Biochemist: The target is the PRC barrel domain of ribosome maturation factor RimM from Syntrophus aciditrophicus.

Target sequence: GDEYYWRDLMGLQVVTEEGRFLGRIESIFPTGSNDVYVCAGGSREILLPAISDVILKIDLDKKEMVVRLLPGL

Starting nanobody: ELQLVESGGGLVQAGGSLTVSCAASGFTFSNVDTHWSRQAPGKERELVATILGDGIKIYADTVKGRFTISRDNAKNTLYLQMNSLKPEDTAMYYCARRHLSDIYIYYWGQGTQVTVSG

A model of the two together, with the target as the first chain:
């Protein structure tokens, strides 16, 4: 189903809705409210808040996370 | 007025089960990000289970296979079913709902205490 654990998210390829590769999930840290996924290995390090505006799809078979970058990310 | 009220906490023996619930008034849980977090004495608050607005559920590794988050939109209630409880699960459990206009602000309840002896 649509249930995931932190371990399942590690190493997933992070892409935009348009298919642009951003990096891979290298770590997750808490902030007291939402978790933050550290996306690295692309052109820059991106800190992705784990909120529905940003996390659009998780596909463990493709090892892929589809995200939307909010302004300022 | 917007309120979240947790309930269902209590004392339970290790290996036991407990369901905590969170009733919302003044706003709805449907299609919004919600989560359960917990805080043990002397420790930082940690997020244990999240339902994103589109239904994606994400769990911390520490609760793998033991906790289930769910939402009953008809009752406007968020649940956390906790099975195979361990003394390490002892904490104040809080529900939270993300603010739609300011993506970094959450509404929080006052918490419900879960104590696991054993």
């Amino acid at each position: 189903g649509d249930e995931y654990y932190w371990r399942d998210l590690m190493g997933l390829q992070v892409v935009t809705e348009e298919g642009r590769f951003l990096g891979r999930i290298e770590s997750i840290f808490p902030t007291g409210s939402n978790d933050v996924y550290v996306c690295a290995g692309g052109s820059r390090e991106i800190l992705l808040p784990a909120i529905s505006d940003v996390i659009l799809k998780i596909d463990l078979d493709k090892k892929e996370m589809v995200v939307r970058l909010l302004p300022g990310l | 007025e917007l309120q979240l009220v947790e309930s269902g906490g209590g004392l339970v023996q290790a290996g036991g089960s407990l369901t905590v619930s969170c009733a919302a008034s003044g706003f709805t849980f449907s299609n919004v990000d919600t989560h359960w977090s917990r805080q043990a004495p002397g420790k930082e608050r940690e997020l244990v289970a999240t339902i994103l607005g589109d239904g994606i559920k994400i769990y911390a590794d520490t609760v793998k296979g033991r906790f289930t988050i769910s939402r009953d939109n008809a009752k406007n209630t968020l649940y956390l079913q906790m099975n195979s409880l361990k003394p390490e699960d002892t904490a104040m459990y809080y529900c939270a709902r993300r603010h739609l206009s300011d993506i970094y602000i959450y509404y929080w309840g006052q918490g419900t205490q879960v104590t696991v002896s054993g």

Structural biologist: Every structure and outcome here is a computed prediction, not a laboratory measurement.

Biochemist: Numbering sequentially along each chain, what do Leu52→Phe and Asp54→Trp do in the binder's CDR2?

Structural biologist: They are predicted to be harmless, but bring no gain. Phe52 keeps leucine's contacts with target Ile51 and Ser52 and adds Ala50 and Ile55. Where Asp54 only grazes the target, Trp54 rests against its Ser52 and Leu56 and hydrogen-bonds to the Ile55 backbone. More contact need not mean improvement, and the starting design remains the parent.

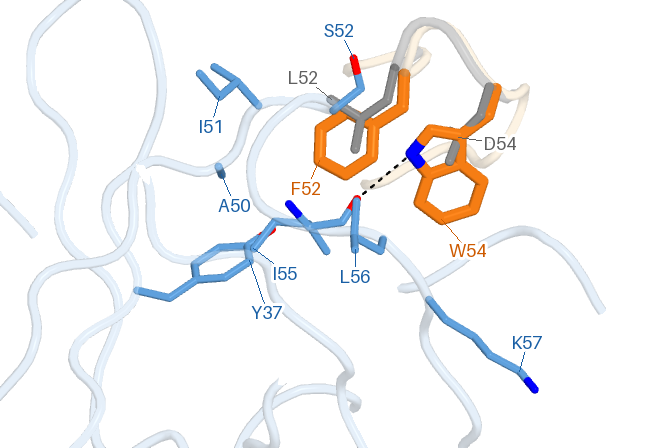
Leu52→Phe and Asp54→Trp near target Ile51, Ser52, Ile55 and Leu56, with old side chains gray, new ones orange and target residues blue. Dashes in these pictures mark polar contacts in a single prediction; the text goes by what most predictions agree on, which may be fewer bonds.

Biochemist: What about Asn31→Gly in CDR1 with Leu100→Pro in CDR3?

Structural biologist: This pair is predicted to be harmless too, and is not kept. Neither position steadily touches the target before or after, which probably explains the tolerance.

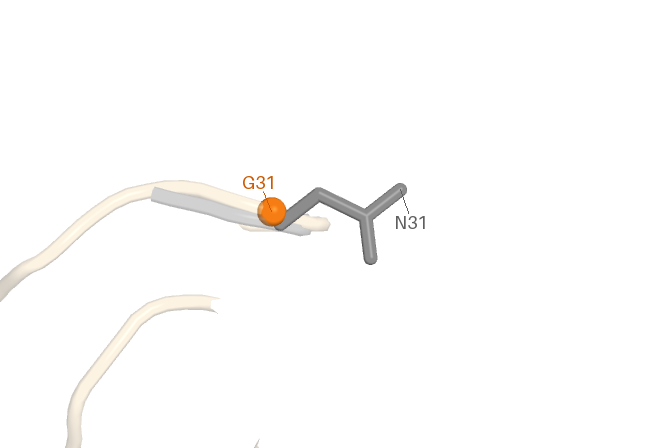
Asn31→Gly, with no target residue close enough to draw.

Biochemist: And Ile58→Thr with Tyr59→Phe, in CDR2?

Structural biologist: Together they are predicted to be harmful. Phe59 preserves tyrosine's contacts with target Glu3 and Tyr5 and its backbone hydrogen bonds to Tyr4 and Trp6. The smaller, polar Thr58 loses faint contacts with target Trp6 and Leu9, and binder Asp61 stops leaning on Trp6. Poorer cover of that hydrophobic patch may contribute.

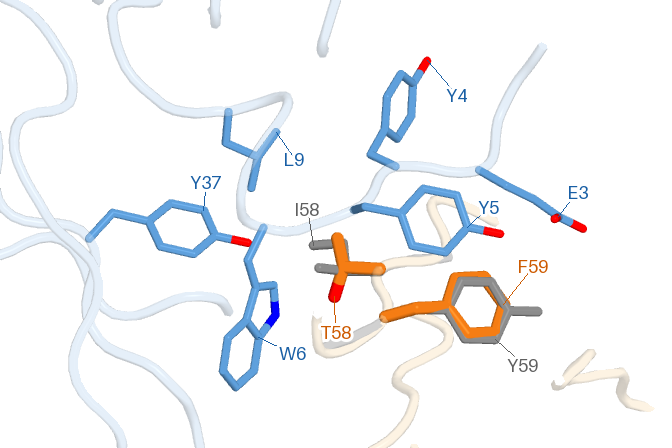
Ile58→Thr and Tyr59→Phe beside target Glu3 through Trp6, Leu9 and Tyr37.

Biochemist: How does His35→Tyr in CDR1 fare with Tyr59→Gln?

Structural biologist: The prediction is strongly harmful. In the parent, His35 hydrogen-bonds to the target's Ser33 backbone and Tyr59 lies along its N-terminal strand. The new design cannot be placed reliably, so there are no new contacts to interpret.

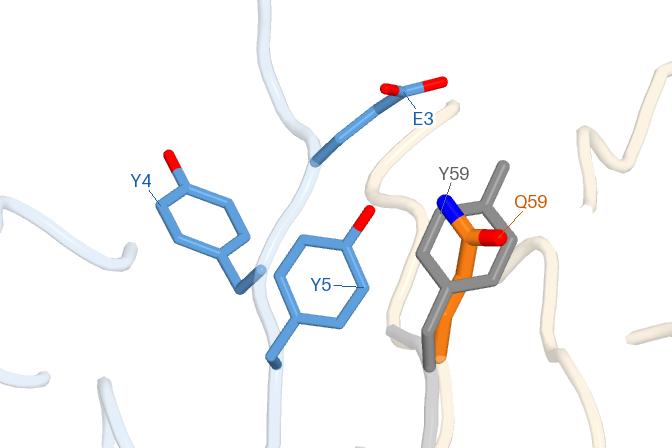
Tyr59→Gln beside target Glu3, Tyr4 and Tyr5.

Biochemist: Suppose His35→Tyr comes with Leu52→Ile.

Structural biologist: That is predicted to be harmful. Ile52 adds contacts with target Ala50 and Ile55, while Tyr35 sits against target Ser33 and Asn34 but loses histidine's hydrogen bond. Both Tyr35 designs suffer, suggesting that the larger ring fits this loop poorly, though neither isolates it.

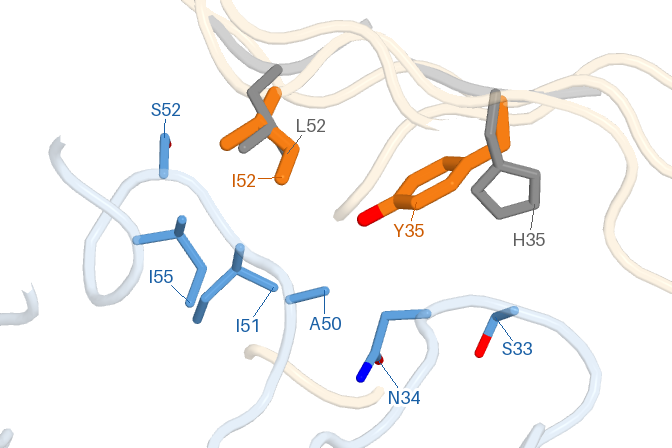
His35→Tyr and Leu52→Ile near target Ser33, Asn34, Ile51 and Ser52.

Biochemist: What comes of Tyr59→Leu with Ile103→Leu in CDR3?

Structural biologist: They are predicted to be helpful, and this design becomes the parent. Leu59 retains the backbone pairing with target Tyr4 and Trp6, which needs no aromatic ring, and Leu103 still meets target Ile51. Binder Lys57 loses its salt bridge to target Glu3, so the contacts do not explain the gain.

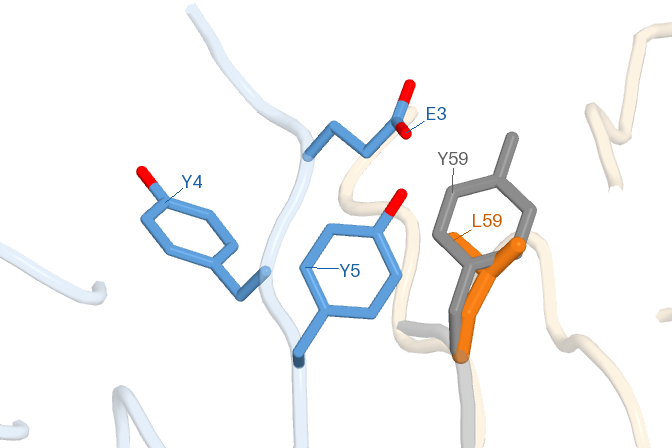
Tyr59→Leu alongside target Glu3, Tyr4 and Tyr5.

Biochemist: How about Leu52→Asn, Tyr104→His and Tyr106→Ser?

Structural biologist: These are predicted to be very harmful, leaving no dependable binding geometry. The parent's Leu52 touches target Ile51, Ser52 and Ile55. In CDR3, Tyr104 covers target Asn34 and Pro49, and Tyr106 covers Ser33 and Asn34. The replacements plausibly remove too much nonpolar surface.

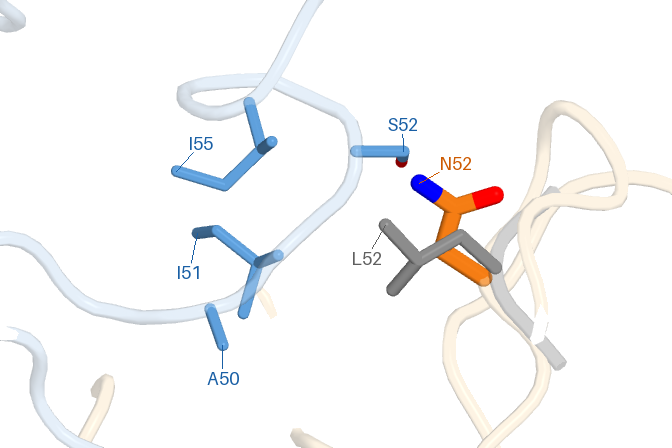
Leu52→Asn near target Ala50, Ile51, Ser52 and Ile55.

Biochemist: And Asp54→Tyr, Ile58→Trp and Tyr106→Arg?

Structural biologist: The set is predicted to be severely harmful, and the binder's placement becomes uncertain. Asp54 and Ile58 only brush the target in the parent. Tryptophan might crowd target Tyr4, Trp6, Leu9 and Tyr37, or arginine might replace the ring against Ser33 and Asn34 poorly.

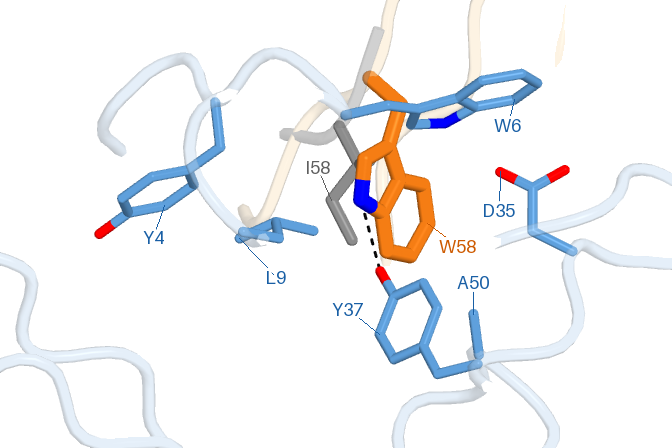
Ile58→Trp among target Tyr4, Trp6, Leu9 and Tyr37.

Biochemist: What happens with Asp54→Glu, Leu59→Trp and Tyr104→Phe?

Structural biologist: They are predicted to be harmless, and the parent stays. Glu54 makes no lasting contact, while Trp59 keeps the backbone pairing and hydrogen-bonds to target Glu3. Phe104 preserves the contacts with target Ser33, Asn34 and Pro49, so the hydroxyl at 104 looks dispensable.

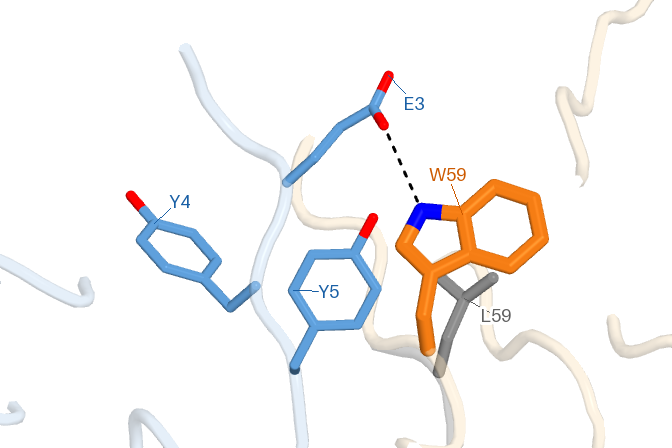
Leu59→Trp next to target Glu3, Tyr4 and Tyr5.

Biochemist: What about Gly55→Ser in CDR2 with the reversion Leu59→Tyr?

Structural biologist: The pair is predicted to be helpful, and both enter the parent. Ser55, like glycine, only skims target Asp2. Tyr59 contacts the same residues as leucine, and the salt bridge from binder Lys57 to target Glu3 returns. That may contribute, but an earlier design improves while losing it, so the cause is unclear.

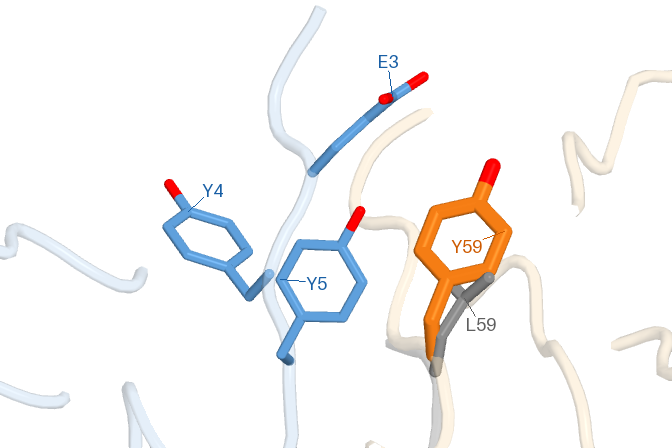
Leu59→Tyr beside target Glu3, Tyr4 and Tyr5.

Biochemist: And Ser101→Ala with Leu103→Ile, both in CDR3?

Structural biologist: Here the prediction is harmless, with neither kept. Position 101 has no steady contact either way. Ile103 gives up target Leu70 but holds Ile51, which seems to accept either hydrophobic isomer.

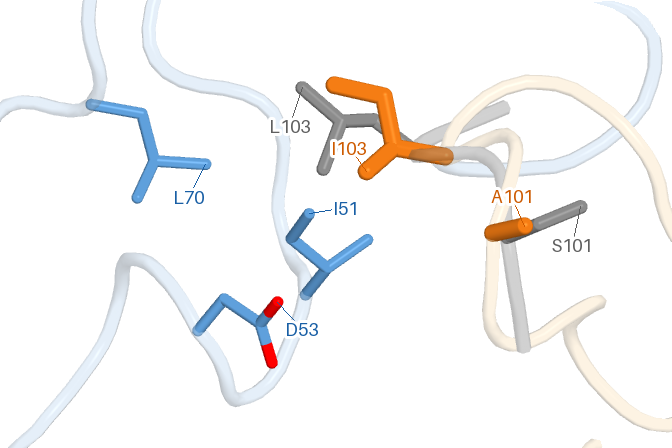
Ser101→Ala and Leu103→Ile with target Ile51, Asp53 and Leu70.

Biochemist: How do Leu52→Glu and Tyr104→Trp fare?

Structural biologist: They are predicted to be highly harmful, and no convincing complex emerges. Glutamate puts a charge where leucine meets the target's nonpolar Ala50, Ile51 and Ile55, which is probably costly. Tryptophan might also be too bulky for tyrosine's place against target Asn34 and Pro49.

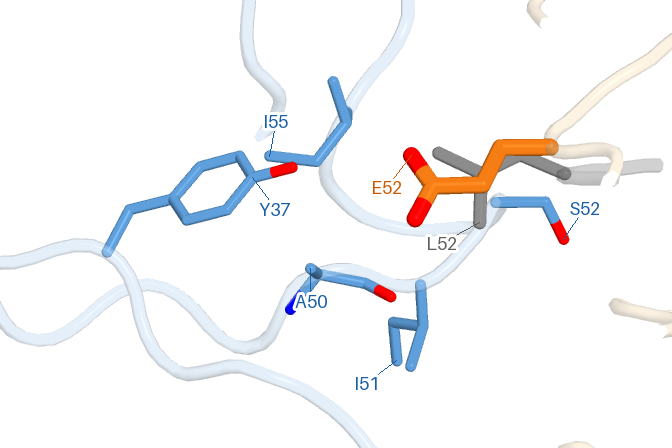
Leu52→Glu near target Ala50, Ile51, Ser52 and Ile55.

Biochemist: What of Asp54→Asn, Asp102→Glu and Leu103→Ile?

Structural biologist: This combination is predicted to be helpful and becomes the parent. Unlike aspartate, asparagine has a side-chain donor, and Asn54 gains a hydrogen bond to the target's Ile55 backbone. Position 102 still has no steady contact, Ile103 trades target Leu70 for Pro49, and binder Tyr104 reaches target Thr31, although binder His35 loses its hydrogen bond. The Asn54 bond is a plausible contributor, but no mutation is isolated.

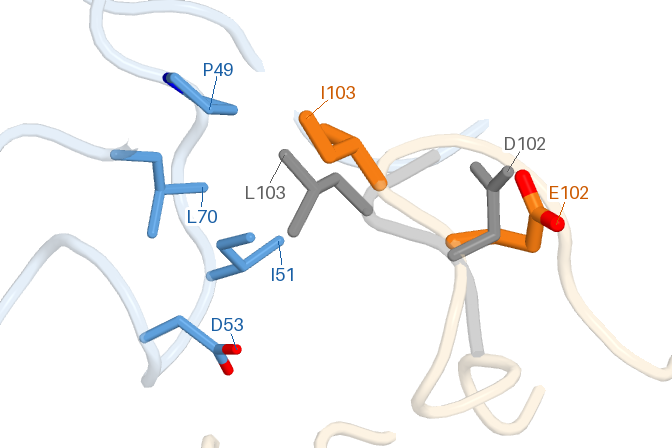
Asp102→Glu and Leu103→Ile with target Pro49, Ile51, Asp53 and Leu70.

Biochemist: What do Asp33→Asn in CDR1, Lys57→Val and Ile58→Val do?

Structural biologist: Their predicted effect is strongly harmful. Asp33 hydrogen-bonds to both the side chain and backbone of target Ser52, whereas Asn33 bonds only to backbone, at Ala50 and Ser52. The valines keep their predecessors' contacts, but binder Asp61 loses a salt bridge to target Arg7. Losing that bridge or the serine hydroxyl bond may matter.

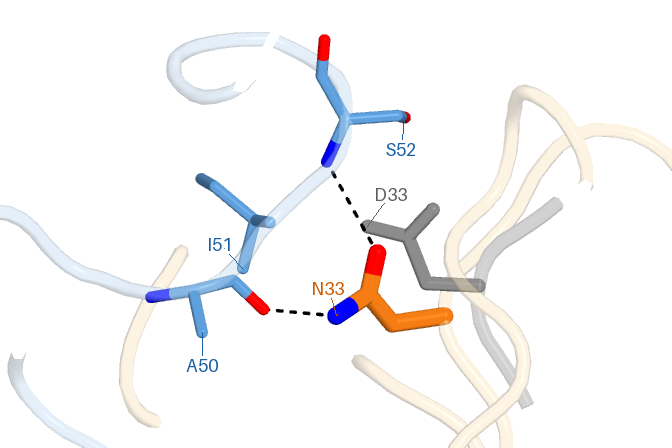
Asp33→Asn beside target Ala50, Ile51 and Ser52.

Biochemist: And Lys57→His with Ile103→Gln?

Structural biologist: That pair is predicted to be harmful. His57 maintains the backbone bonds to target Asp2 and Tyr4. Gln103, however, only grazes target Ile51 and Leu70, where isoleucine nestles against Pro49 and Ile51, and binder Asn54 loses its hydrogen bond. A polar amide probably suits this greasy patch less well.

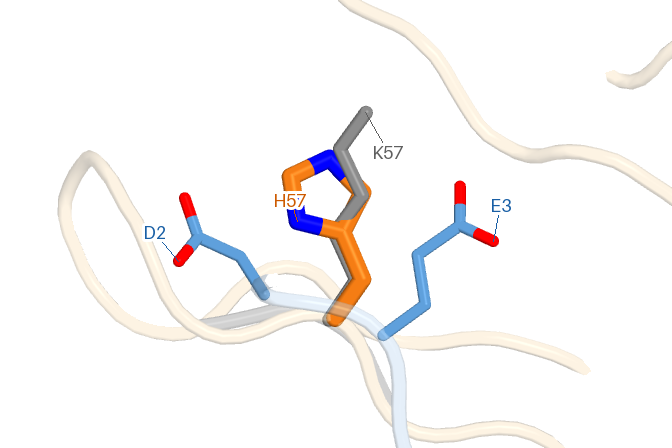
Lys57→His next to target Asp2 and Glu3.

Biochemist: How about Lys57→Tyr with Tyr59→Ala?

Structural biologist: They are predicted to be very harmful. Tyr57 keeps its backbone bonds and spreads over target Gly1 through Glu3. Ala59 still touches target Tyr5 but loses Glu3 and the backbone bond to Trp6, suggesting that a substantial side chain at 59 helps hold the strands together.

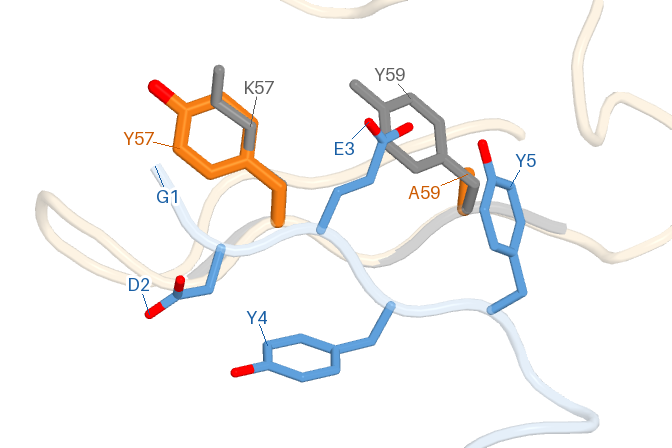
Lys57→Tyr and Tyr59→Ala along target Gly1 through Tyr5.

Biochemist: What happens with Tyr59→Phe and Tyr106→Phe?

Structural biologist: Removing both hydroxyls is predicted to be severely harmful. The rings keep their contacts, but Phe106 cannot make tyrosine's hydrogen bond to target Asn34. Binder Arg45 also loses its bond to target Gly32, and binder Asp61 no longer rests on target Trp6. The Asn34 bond may matter, yet both Phe59 designs suffer, so either mutation could be responsible.

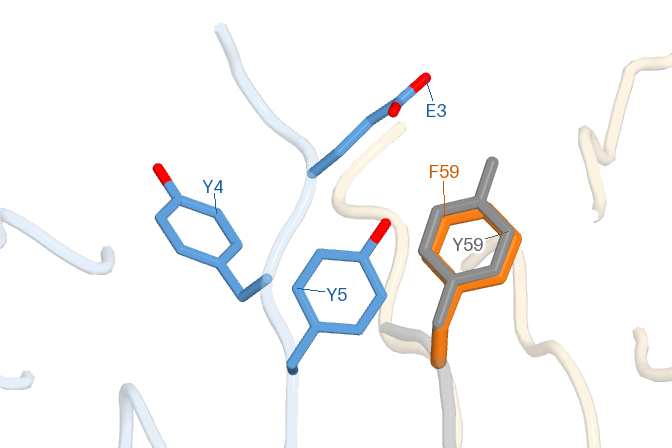
Tyr59→Phe alongside target Glu3, Tyr4 and Tyr5.

Biochemist: Which design comes out best overall?

Structural biologist: The one carrying Asp54→Asn, Gly55→Ser and Asp102→Glu, with Tyr59 and Ile103 restored. It is predicted to be far better than the start, with a confidently modelled interface.

Its sequence: ELQLVESGGGLVQAGGSLTVSCAASGFTFSNVDTHWSRQAPGKERELVATILGNSIKIYADTVKGRFTISRDNAKNTLYLQMNSLKPEDTAMYYCARRHLSEIYIYYWGQGTQVTVSG

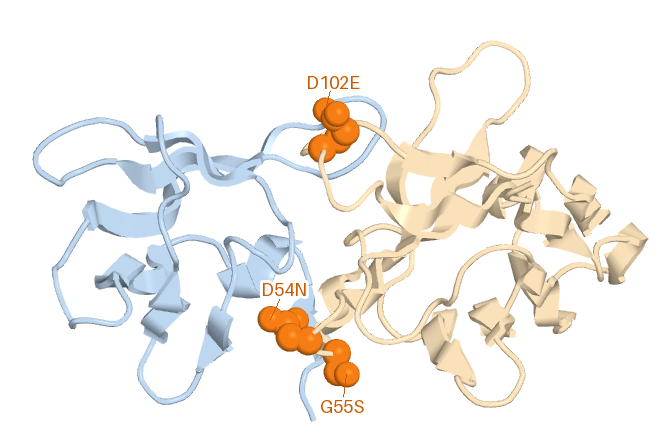
The final complex, with the target pale blue, the binder pale orange and the side chains from Asp54→Asn, Gly55→Ser and Asp102→Glu as orange spheres.

Biochemist: So what does this target want from a binder?

Structural biologist: The predictions favor backbone pairing of binder positions 57 and 59 with target Asp2, Tyr4 and Trp6, with tyrosine, leucine or tryptophan at 59 and framework Asp61 beside target Arg7. Around target Ile51, they favor hydrophobic side chains: leucine or phenylalanine at binder 52, and isoleucine or leucine at 103. Polar partners border that patch, with binder Asp33 on target Ser52, binder Arg98 on target Asp53 and binder Asn54 on the target's Ile55 backbone. The target's Ser33 and Asn34 loop appears best served by tyrosine or phenylalanine at binder 104 and tyrosine at 106.

Because the mutations come in groups, the warnings are inferences. The predictions disfavor designs with polar side chains at binder 52 or 103, tyrosine at 35, or alanine, glutamine or phenylalanine at 59, as well as those replacing Asp33, Lys57, Ile58 or Tyr106.